The target is a bacterial Pleckstrin homology domain-containing protein from Acetobacteraceae.

Target sequence: MLGKLLGAITGDAGQVRPEELGPRFQEALLPGEAVLAAFRTVRDGFALTDWRLLVTNRQGITGSKTEILSIPYRSIRRFAVEVGGTAELEEELKVWDHGGEPVTLGFRRGGGAAMAAQAVLAQRLRGA

Starting minibinder: MTAFEIALINGKRVLDALGAEVLTLETNEKEATVKAEFLFNGEDAELNVSVKDGTIAIVVERH

Here is the predicted structure of the unmutated complex.
């Protein structure tokens, strides 16, 4: 029901300020949890916090359902980033927390968001 | 900058962010690839960078 759709590419995300992620995302944060970098598209959002990658997307016919995926940094064994390329190539960050399919996060070209996300992720993994 | 120089710069940036202690480094200038083996939190890990047709791909995996 939920897991397969949360693993899909969210499209052309851009970096935003944490307060722009909306109330459903804010409700998913723990008291005192810091958001280090935040990103969103029209329907989806994700953030790198002080201890996890948090991904939300809206689903259903009218977008009335929300899926939330939480991946603690200590669970991440592999990540991959692709940036640059032709006009058709999206920028991507992929994260593997267990065997199987990665979580794939797609970013708007030319904004530097994929490398910014990767940099935060790498720094957090250093402490994990 | 050449594709190889881009691979080196981006590889170094990621390794620095990880706080990596590099054990081995293997490069291929013609293919614009960099492979580094390093220790990360006591575990063996590997970074692979390639640059082709303007696309930079960076993969990090730990055991």
């Amino acid at each position: 029901m939920l897991g397969k759709l949360l693993g899909a590419i969210t499209g052309d995300a851009g970096q935003v300020r944490p307060e722009e992620l909306g109330p459903r995302f804010q409700e998913a944060l723990l008291p005192g949890e810091a958001v280090l970098a935040a990103f969103r598209t029209v329907r989806d959002g994700f953030a790198l916090t002080d201890w996890r990658l948090l991904v939300t997307n809206r689903q259903g016919i009218t977008g009335s359902k929300t899926e939330i995926l939480s991946i603690p940094y200590r669970s991440i064994r592999r990540f991959a980033v692709e940036v640059g390329g032709t006009a058709e190539l999206e920028e991507e960050l992929k994260v593997w927390d267990h065997g199987g399919e990665p979580v794939t996060l797609g970013f708007r070209r030319g904004g530097g968001a994929a490398m910014a996300a990767q940099a935060v992720l790498a720094q957090r993994l250093r402490g994990a | 900058m050449t594709a190889f120089e881009i691979a080196l710069i981006n590889g170094k940036r990621v390794l620095d962010a990880l706080g990596a202690e590099v054990l081995t480094l293997e490069t291929n200038e013609k293919e614009a690839t960099v492979k580094a083996e390093f220790l990360f939190n006591g575990e063996d890990a590997e970074l692979n960078v390639s640059v082709k047709d303007g696309t930079i791909a960076i993969v990090v995996e730990r055991h």

All structures and binding changes described here are computed predictions, not lab measurements.

The first mutant of the binder is R62E. Arg62, on strand 4, hydrogen-bonds to the backbone of target Ile76 and Arg77 and lies against Arg77 despite their like charges. The edit is predicted to be damaging, so the starting design remains the current lead. The mutant cannot be placed reliably on the target, leaving no contacts to explain why an apparently complementary charge does not help.

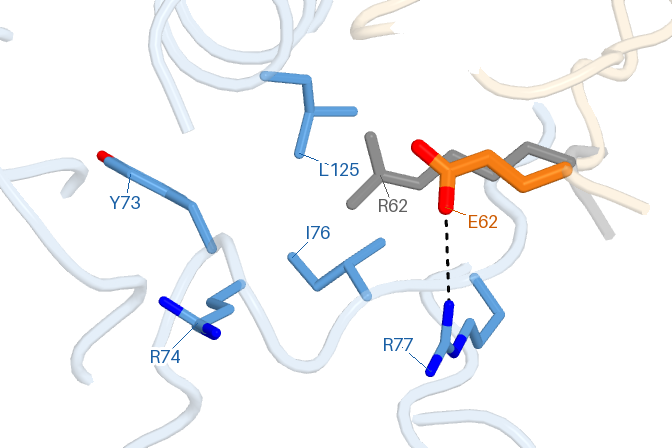
R62E beside target Ile76 and Arg77, with the old side chain in gray, the new one in orange and target residues in blue. Only one of the repeated predictions is pictured each time, with dashes for its possible hydrogen bonds; some don't hold up in repeat predictions, and the text doesn't count them.

R13V+A17H changes helix 1, where Arg13 grazes target Met115 and Ala17 only just reaches target Ala119, Ala122, Gln123 and Arg126. Predicted affinity decreases sharply. No dependable model of the complex emerges, and either edit could be responsible.

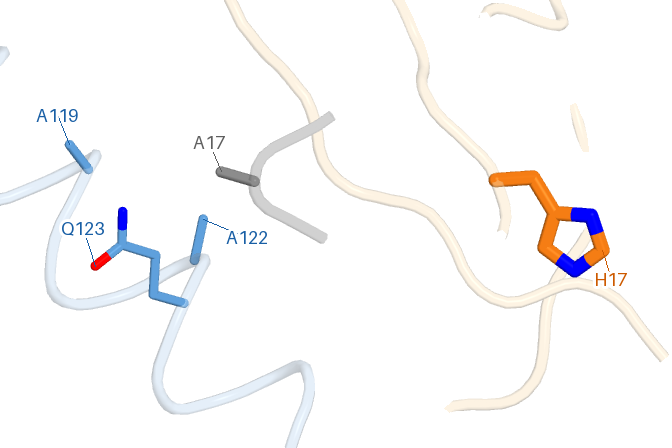
A17H, overlaid on the earlier design's pose, with target Ala119, Ala122 and Gln123.

N41H+D53V alters two loop residues: Asn41, in light contact with target Leu125, Arg126 and Ala128, and Asp53, which brushes target Gly85. This mutant is predicted to bind much more weakly, and its position on the target is uncertain. Asparagine and aspartate often support tight turns, so the loops may lose their shape.

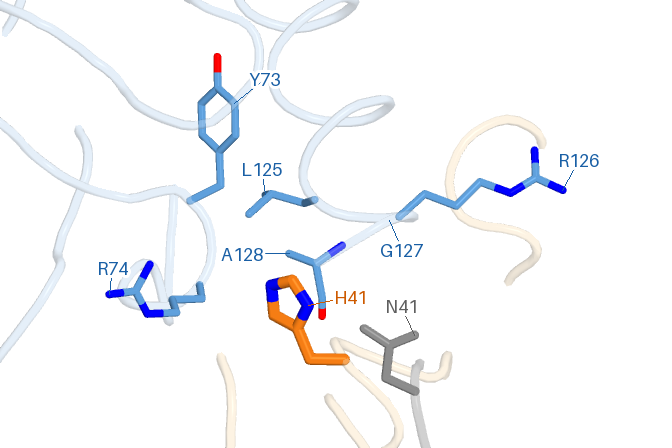
N41H, overlaid on the earlier design's pose, near target Leu125, Arg126, Gly127 and Ala128.

A17W puts a large aromatic ring in place of the alanine that skims the target helix around Ala119 and Ala122. The modelled interaction gets stronger, and this mutant becomes the current lead. Trp17 rests against target Met115, Gln118, Ala119 and Gln123, probably covering surface that a methyl group leaves exposed.

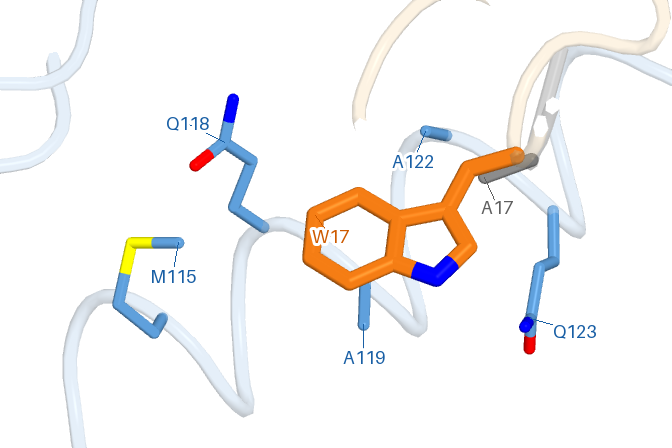
A17W among target Met115, Gln118, Ala119, Ala122 and Gln123.

E61R reverses the charge of a strand 4 residue that lies against target Arg78. Predicted affinity decreases, and Glu61 stays. Arg61 still touches target Arg78, but a pair of opposite charges has become a pair of like ones, which is the likely cost.

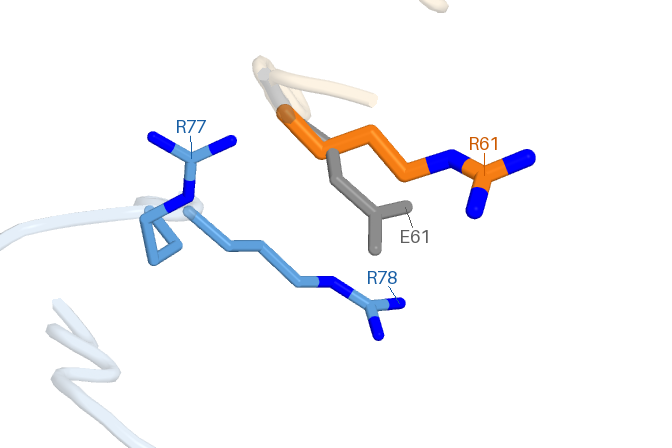
E61R next to target Arg77 and Arg78.

R62I replaces the arginine that bonds to the backbone of target Ile76 and Arg77 and sits near the latter's positive charge. The edit is predicted to be advantageous and joins the current lead. Ile62 keeps the backbone bond to target Arg77 and nestles against that residue, although binder Trp17 loses contact with target Met115. Relief of repulsion is probably only part of the reason, since glutamate also removes the positive charge. Isoleucine additionally favors strands and can cover the nonpolar stem of an arginine.

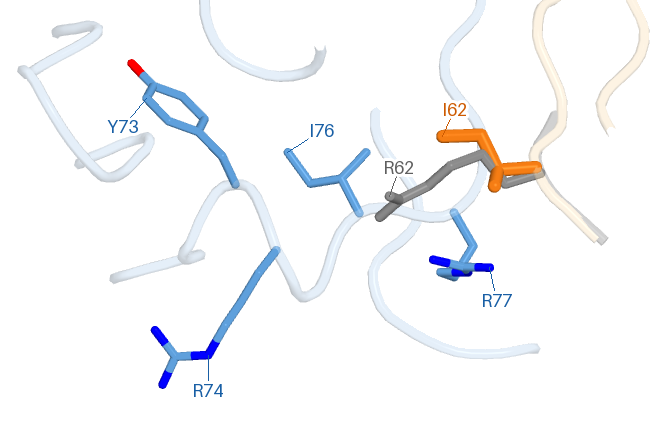
R62I with target Tyr73, Arg74, Ile76 and Arg77.

V14T+W17D makes helix 1 more polar. Val14 hardly reaches target Gln118, while Trp17 now covers target Gln118, Ala119, Ala122 and Gln123. The mutant is predicted to bind more tightly, and both edits are carried forward. Thr14 hydrogen-bonds to target Gln118, and Asp17 touches target Ala122 and hydrogen-bonds to Gln123. Binder Arg13 also gains a bond to target Gln118, and binder Ile58 settles against target Val81 and Met115. Pairing the glutamine amides plausibly outweighs losing the ring, though neither edit can be credited alone.

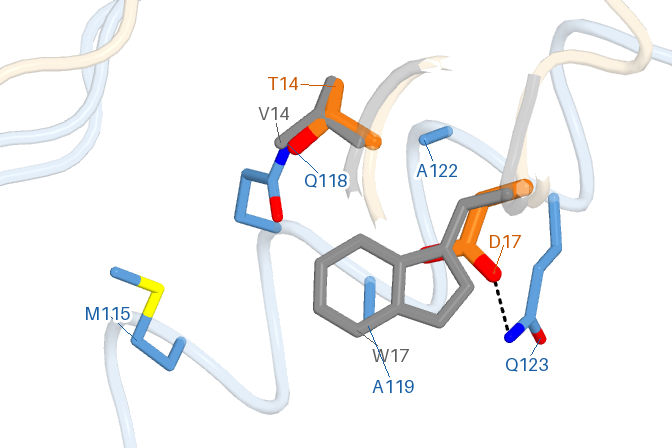
V14T+W17D facing target Met115, Gln118, Ala119, Ala122 and Gln123.

F40L+I56L exchanges two hydrophobic residues. Phe40 on strand 2 leans on target Leu125 and Arg126, and Ile56 on strand 4 pairs with the backbone of target Val83 while touching both Val83 and Met115. Predicted affinity increases, making this the current lead. Leu40 makes only faint contact, and Leu56 retains just the Val83 interactions. Binder Arg13 loses its bond to target Gln118, and binder Ile58 leaves target Met115. However, binder Asn41 now hydrogen-bonds to the backbone of target Leu125 and Gly127. A smaller neighbor may let that loop settle, but the two edits are not tested separately.

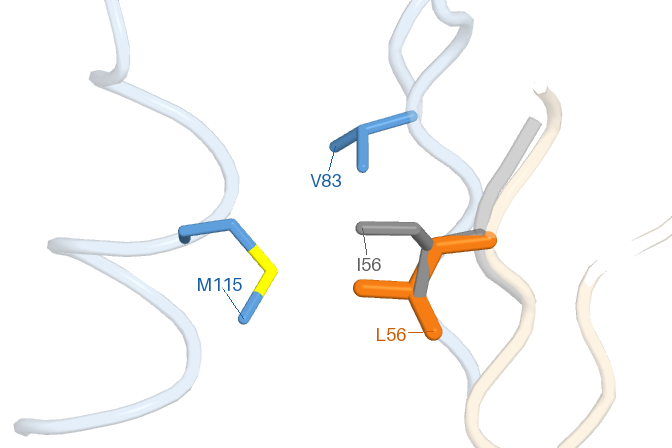
I56L beside target Val83 and Met115.

G54A adds a methyl group to a loop glycine whose backbone bonds to that of target Gly85. The edit is predicted to be tolerated, with no clear gain, and is not kept. Ala54 makes the same bond, suggesting that this contact does not require glycine's flexibility.

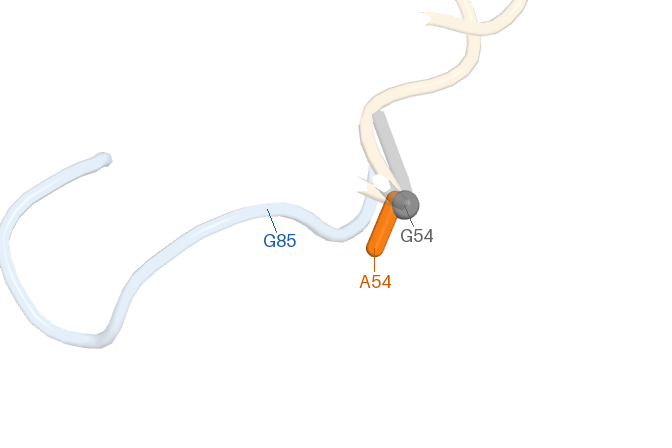
G54A next to target Gly85.

V60E+I62R puts two charges on strand 4, where Val60 meets target Phe79 and Ile62 meets target Arg77, each through backbone pairing and packing. The modelled interaction gets far weaker, with no trustworthy placement of the binder. Restoring Arg62 undoes an earlier gain, and a carboxylate is probably a poor partner for the phenylalanine ring.

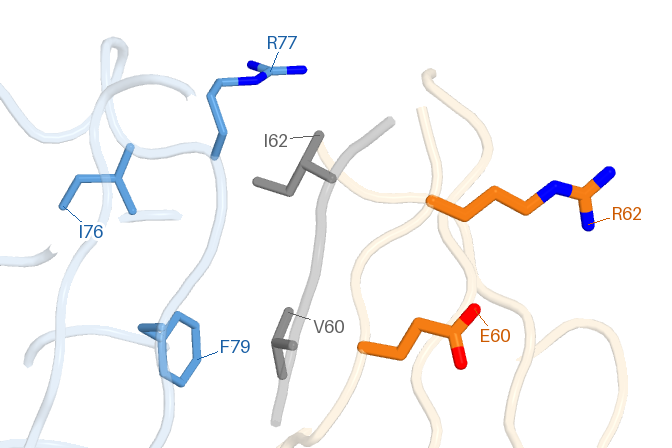
V60E+I62R, overlaid on the earlier design's pose, with target Ile76, Arg77 and Phe79.

L18Y+V60L enlarges Leu18, which sits on target Ala122 and Leu125, and Val60, which sits on target Phe79. The pair is predicted to be severely damaging. Both positions keep their partners, and Tyr18 also reaches Phe79, but binder Thr14 and Asp17 lose their hydrogen bonds to the target glutamines. Extra bulk around the phenylalanine may push helix 1 out of position.

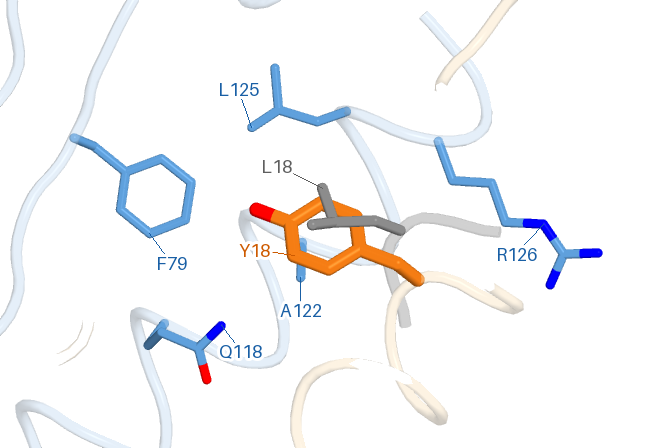
L18Y among target Phe79, Gln118, Ala122 and Leu125.

T55N+I62E edits both ends of strand 4: Thr55 touches target Glu82 and Gly84, and Ile62 touches target Arg77. This mutant is predicted to bind more weakly. Asn55 trades its packing for a hydrogen bond to the backbone of target Gly85. Glu62 forms a salt bridge with target Arg77, but binder Glu43 loses its own. The new bridge thus seems only to replace an old one, while two strand-favoring side chains are given up.

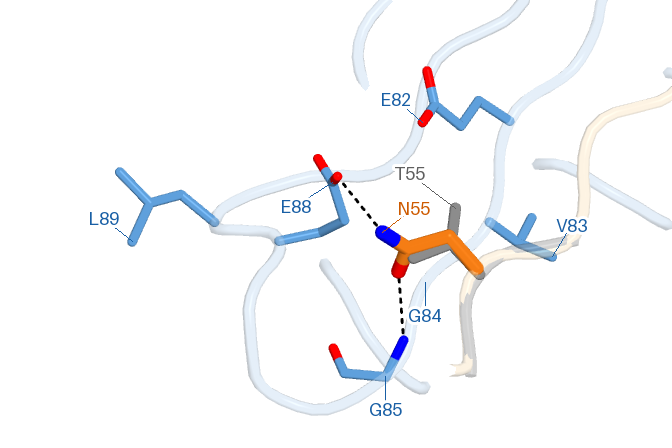
T55N near target Glu82, Val83, Gly84 and Gly85.

In K35Y+A57K, the original Lys35 has no consistent contact with the target, and Ala57 just brushes target Val81 and Glu82. Predicted affinity is about the same, so the current lead stands. Neither new side chain engages further, and Lys57 forms no salt bridge with target Glu82. Binder Val59 gains contact with target Arg78 as binder His63 loses its bond to target Arg77. Both edited positions appear peripheral.

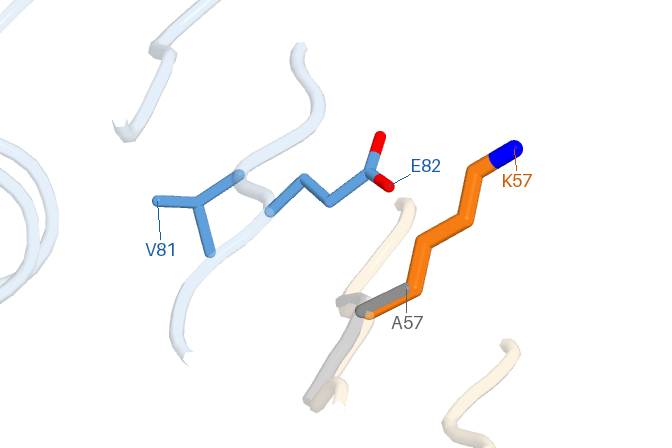
A57K beside target Val81 and Glu82.

D17N+L40V neutralizes the aspartate that touches target Ala122 and bonds to Gln123, and shortens the leucine that grazes target Leu125 and Arg126. The modelled interaction is essentially unchanged, and neither edit is adopted. Asn17 reproduces the aspartate's contacts, suggesting that the charge is dispensable, while Val40 stays at the fringe by target Leu125.

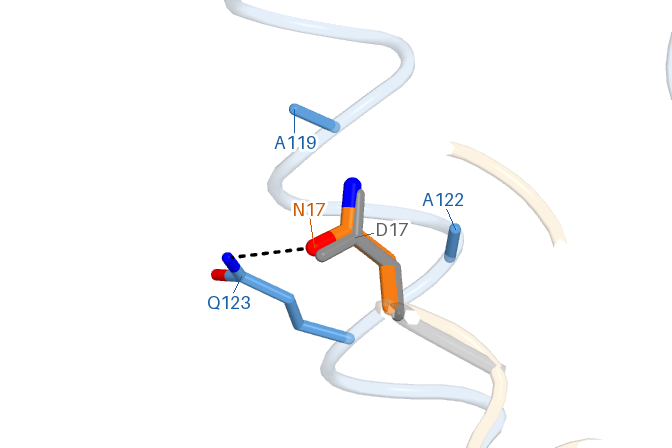
D17N facing target Ala119, Ala122 and Gln123.

T14Q+N41L replaces Thr14, bonded to target Gln118, and Asn41, bonded to the backbone of target Leu125 and Gly127. Together the edits are predicted to be damaging. Gln14 keeps its hydrogen bond, but Leu41 merely rests on target Arg126, and binder Asp17, Leu18 and Thr55 each lose some packing. Leucine's inability to make side-chain hydrogen bonds is a likely cause, though the longer Gln14 may also shift the helix.

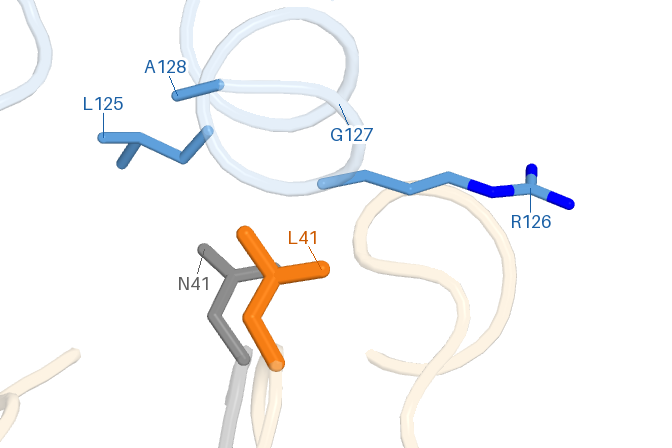
N41L with target Leu125, Arg126, Gly127 and Ala128.

L18G+V60K removes the side chain lying on target Ala122 and Leu125 and swaps the valine on target Phe79 for lysine. Predicted affinity decreases steeply, and the binder has no well-defined position. Glycine probably leaves a cavity and loosens the helix, while lysine brings a charge into the same nonpolar patch.

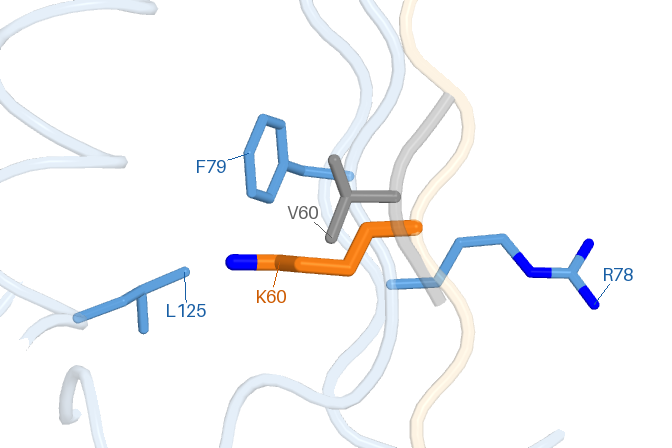
V60K, overlaid on the earlier design's pose, near target Arg78, Phe79 and Leu125.

L56W enlarges the leucine that pairs with and lies against target Val83. The modelled interaction gets weaker. Trp56 keeps both interactions and also reaches target Met115, so the contacts do not explain the loss; the ring may simply fit awkwardly.

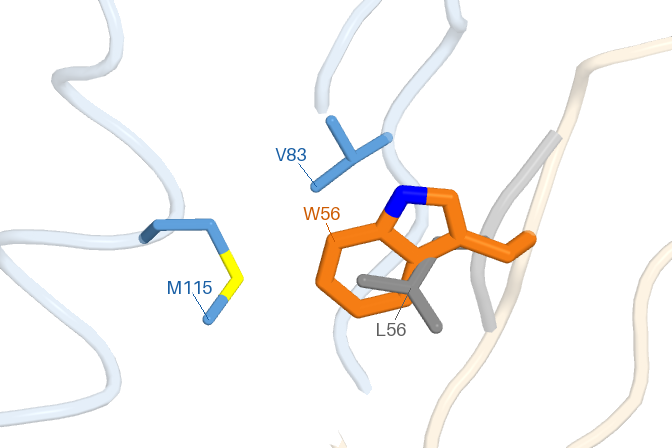
L56W beside target Val83 and Met115.

D17Y+T55L replaces Asp17, in contact with target Ala122 and Gln123, and Thr55, in contact with target Glu82 and Gly84. The edits are predicted to be tolerated, without displacing the current lead. Tyr17 loses the hydrogen bond to target Gln123 but extends over Ala119, and Leu55 touches target Glu82 and Gly85. Broader packing may make up for the missing bond.

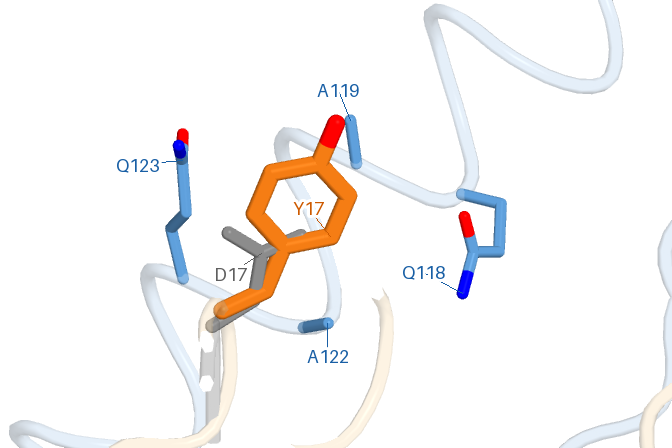
D17Y facing target Gln118, Ala119, Ala122 and Gln123.

The best design overall is V14T+A17D+F40L+I56L+R62I relative to the start, and it is predicted to bind far more tightly, with a confidently modelled interface.

Final sequence: MTAFEIALINGKRTLDDLGAEVLTLETNEKEATVKAEFLLNGEDAELNVSVKDGTLAIVVEIH

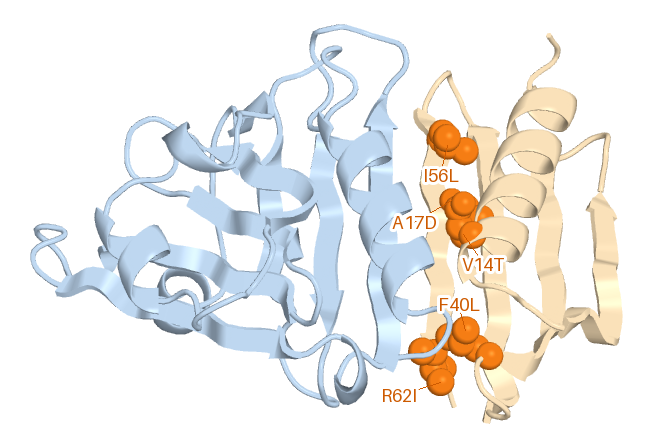
The whole final complex, with the target in pale blue, the binder in pale orange and the side chains that differ from the start as orange spheres.

The predictions favor a binder that pairs a strand with the target's strand edge and lays a helix against the adjacent target helix. Binder positions 54, 56, 58, 60 and 62 make backbone hydrogen bonds to target Gly85, Val83, Val81, Phe79 and Arg77, respectively. Medium-sized aliphatic side chains suit this face of the binder: Leu56, Ile58, Val60 and Ile62, joined by Leu18 against target Ala122 and Leu125.

Around that center, the predictions favor matched polar groups. Binder Glu43 and Glu61 form salt bridges with target Arg77 and Arg78, binder Thr14 bonds to target Gln118, and the amide of binder Asn41 holds the target backbone at Leu125 and Gly127. Binder position 17 is more permissive, accepting aspartate or asparagine bonded to target Gln123, or an aromatic ring across the helix. Leucine or valine suffices at binder position 40.

The binder edits to avoid, on these predictions, are arginine at 61, arginine or glutamate at 62, and tryptophan at 56. Positions 18 and 60 call for particular care: although they are only tested in double mutants, every mutant that changes their size or charge is predicted to bind much more weakly.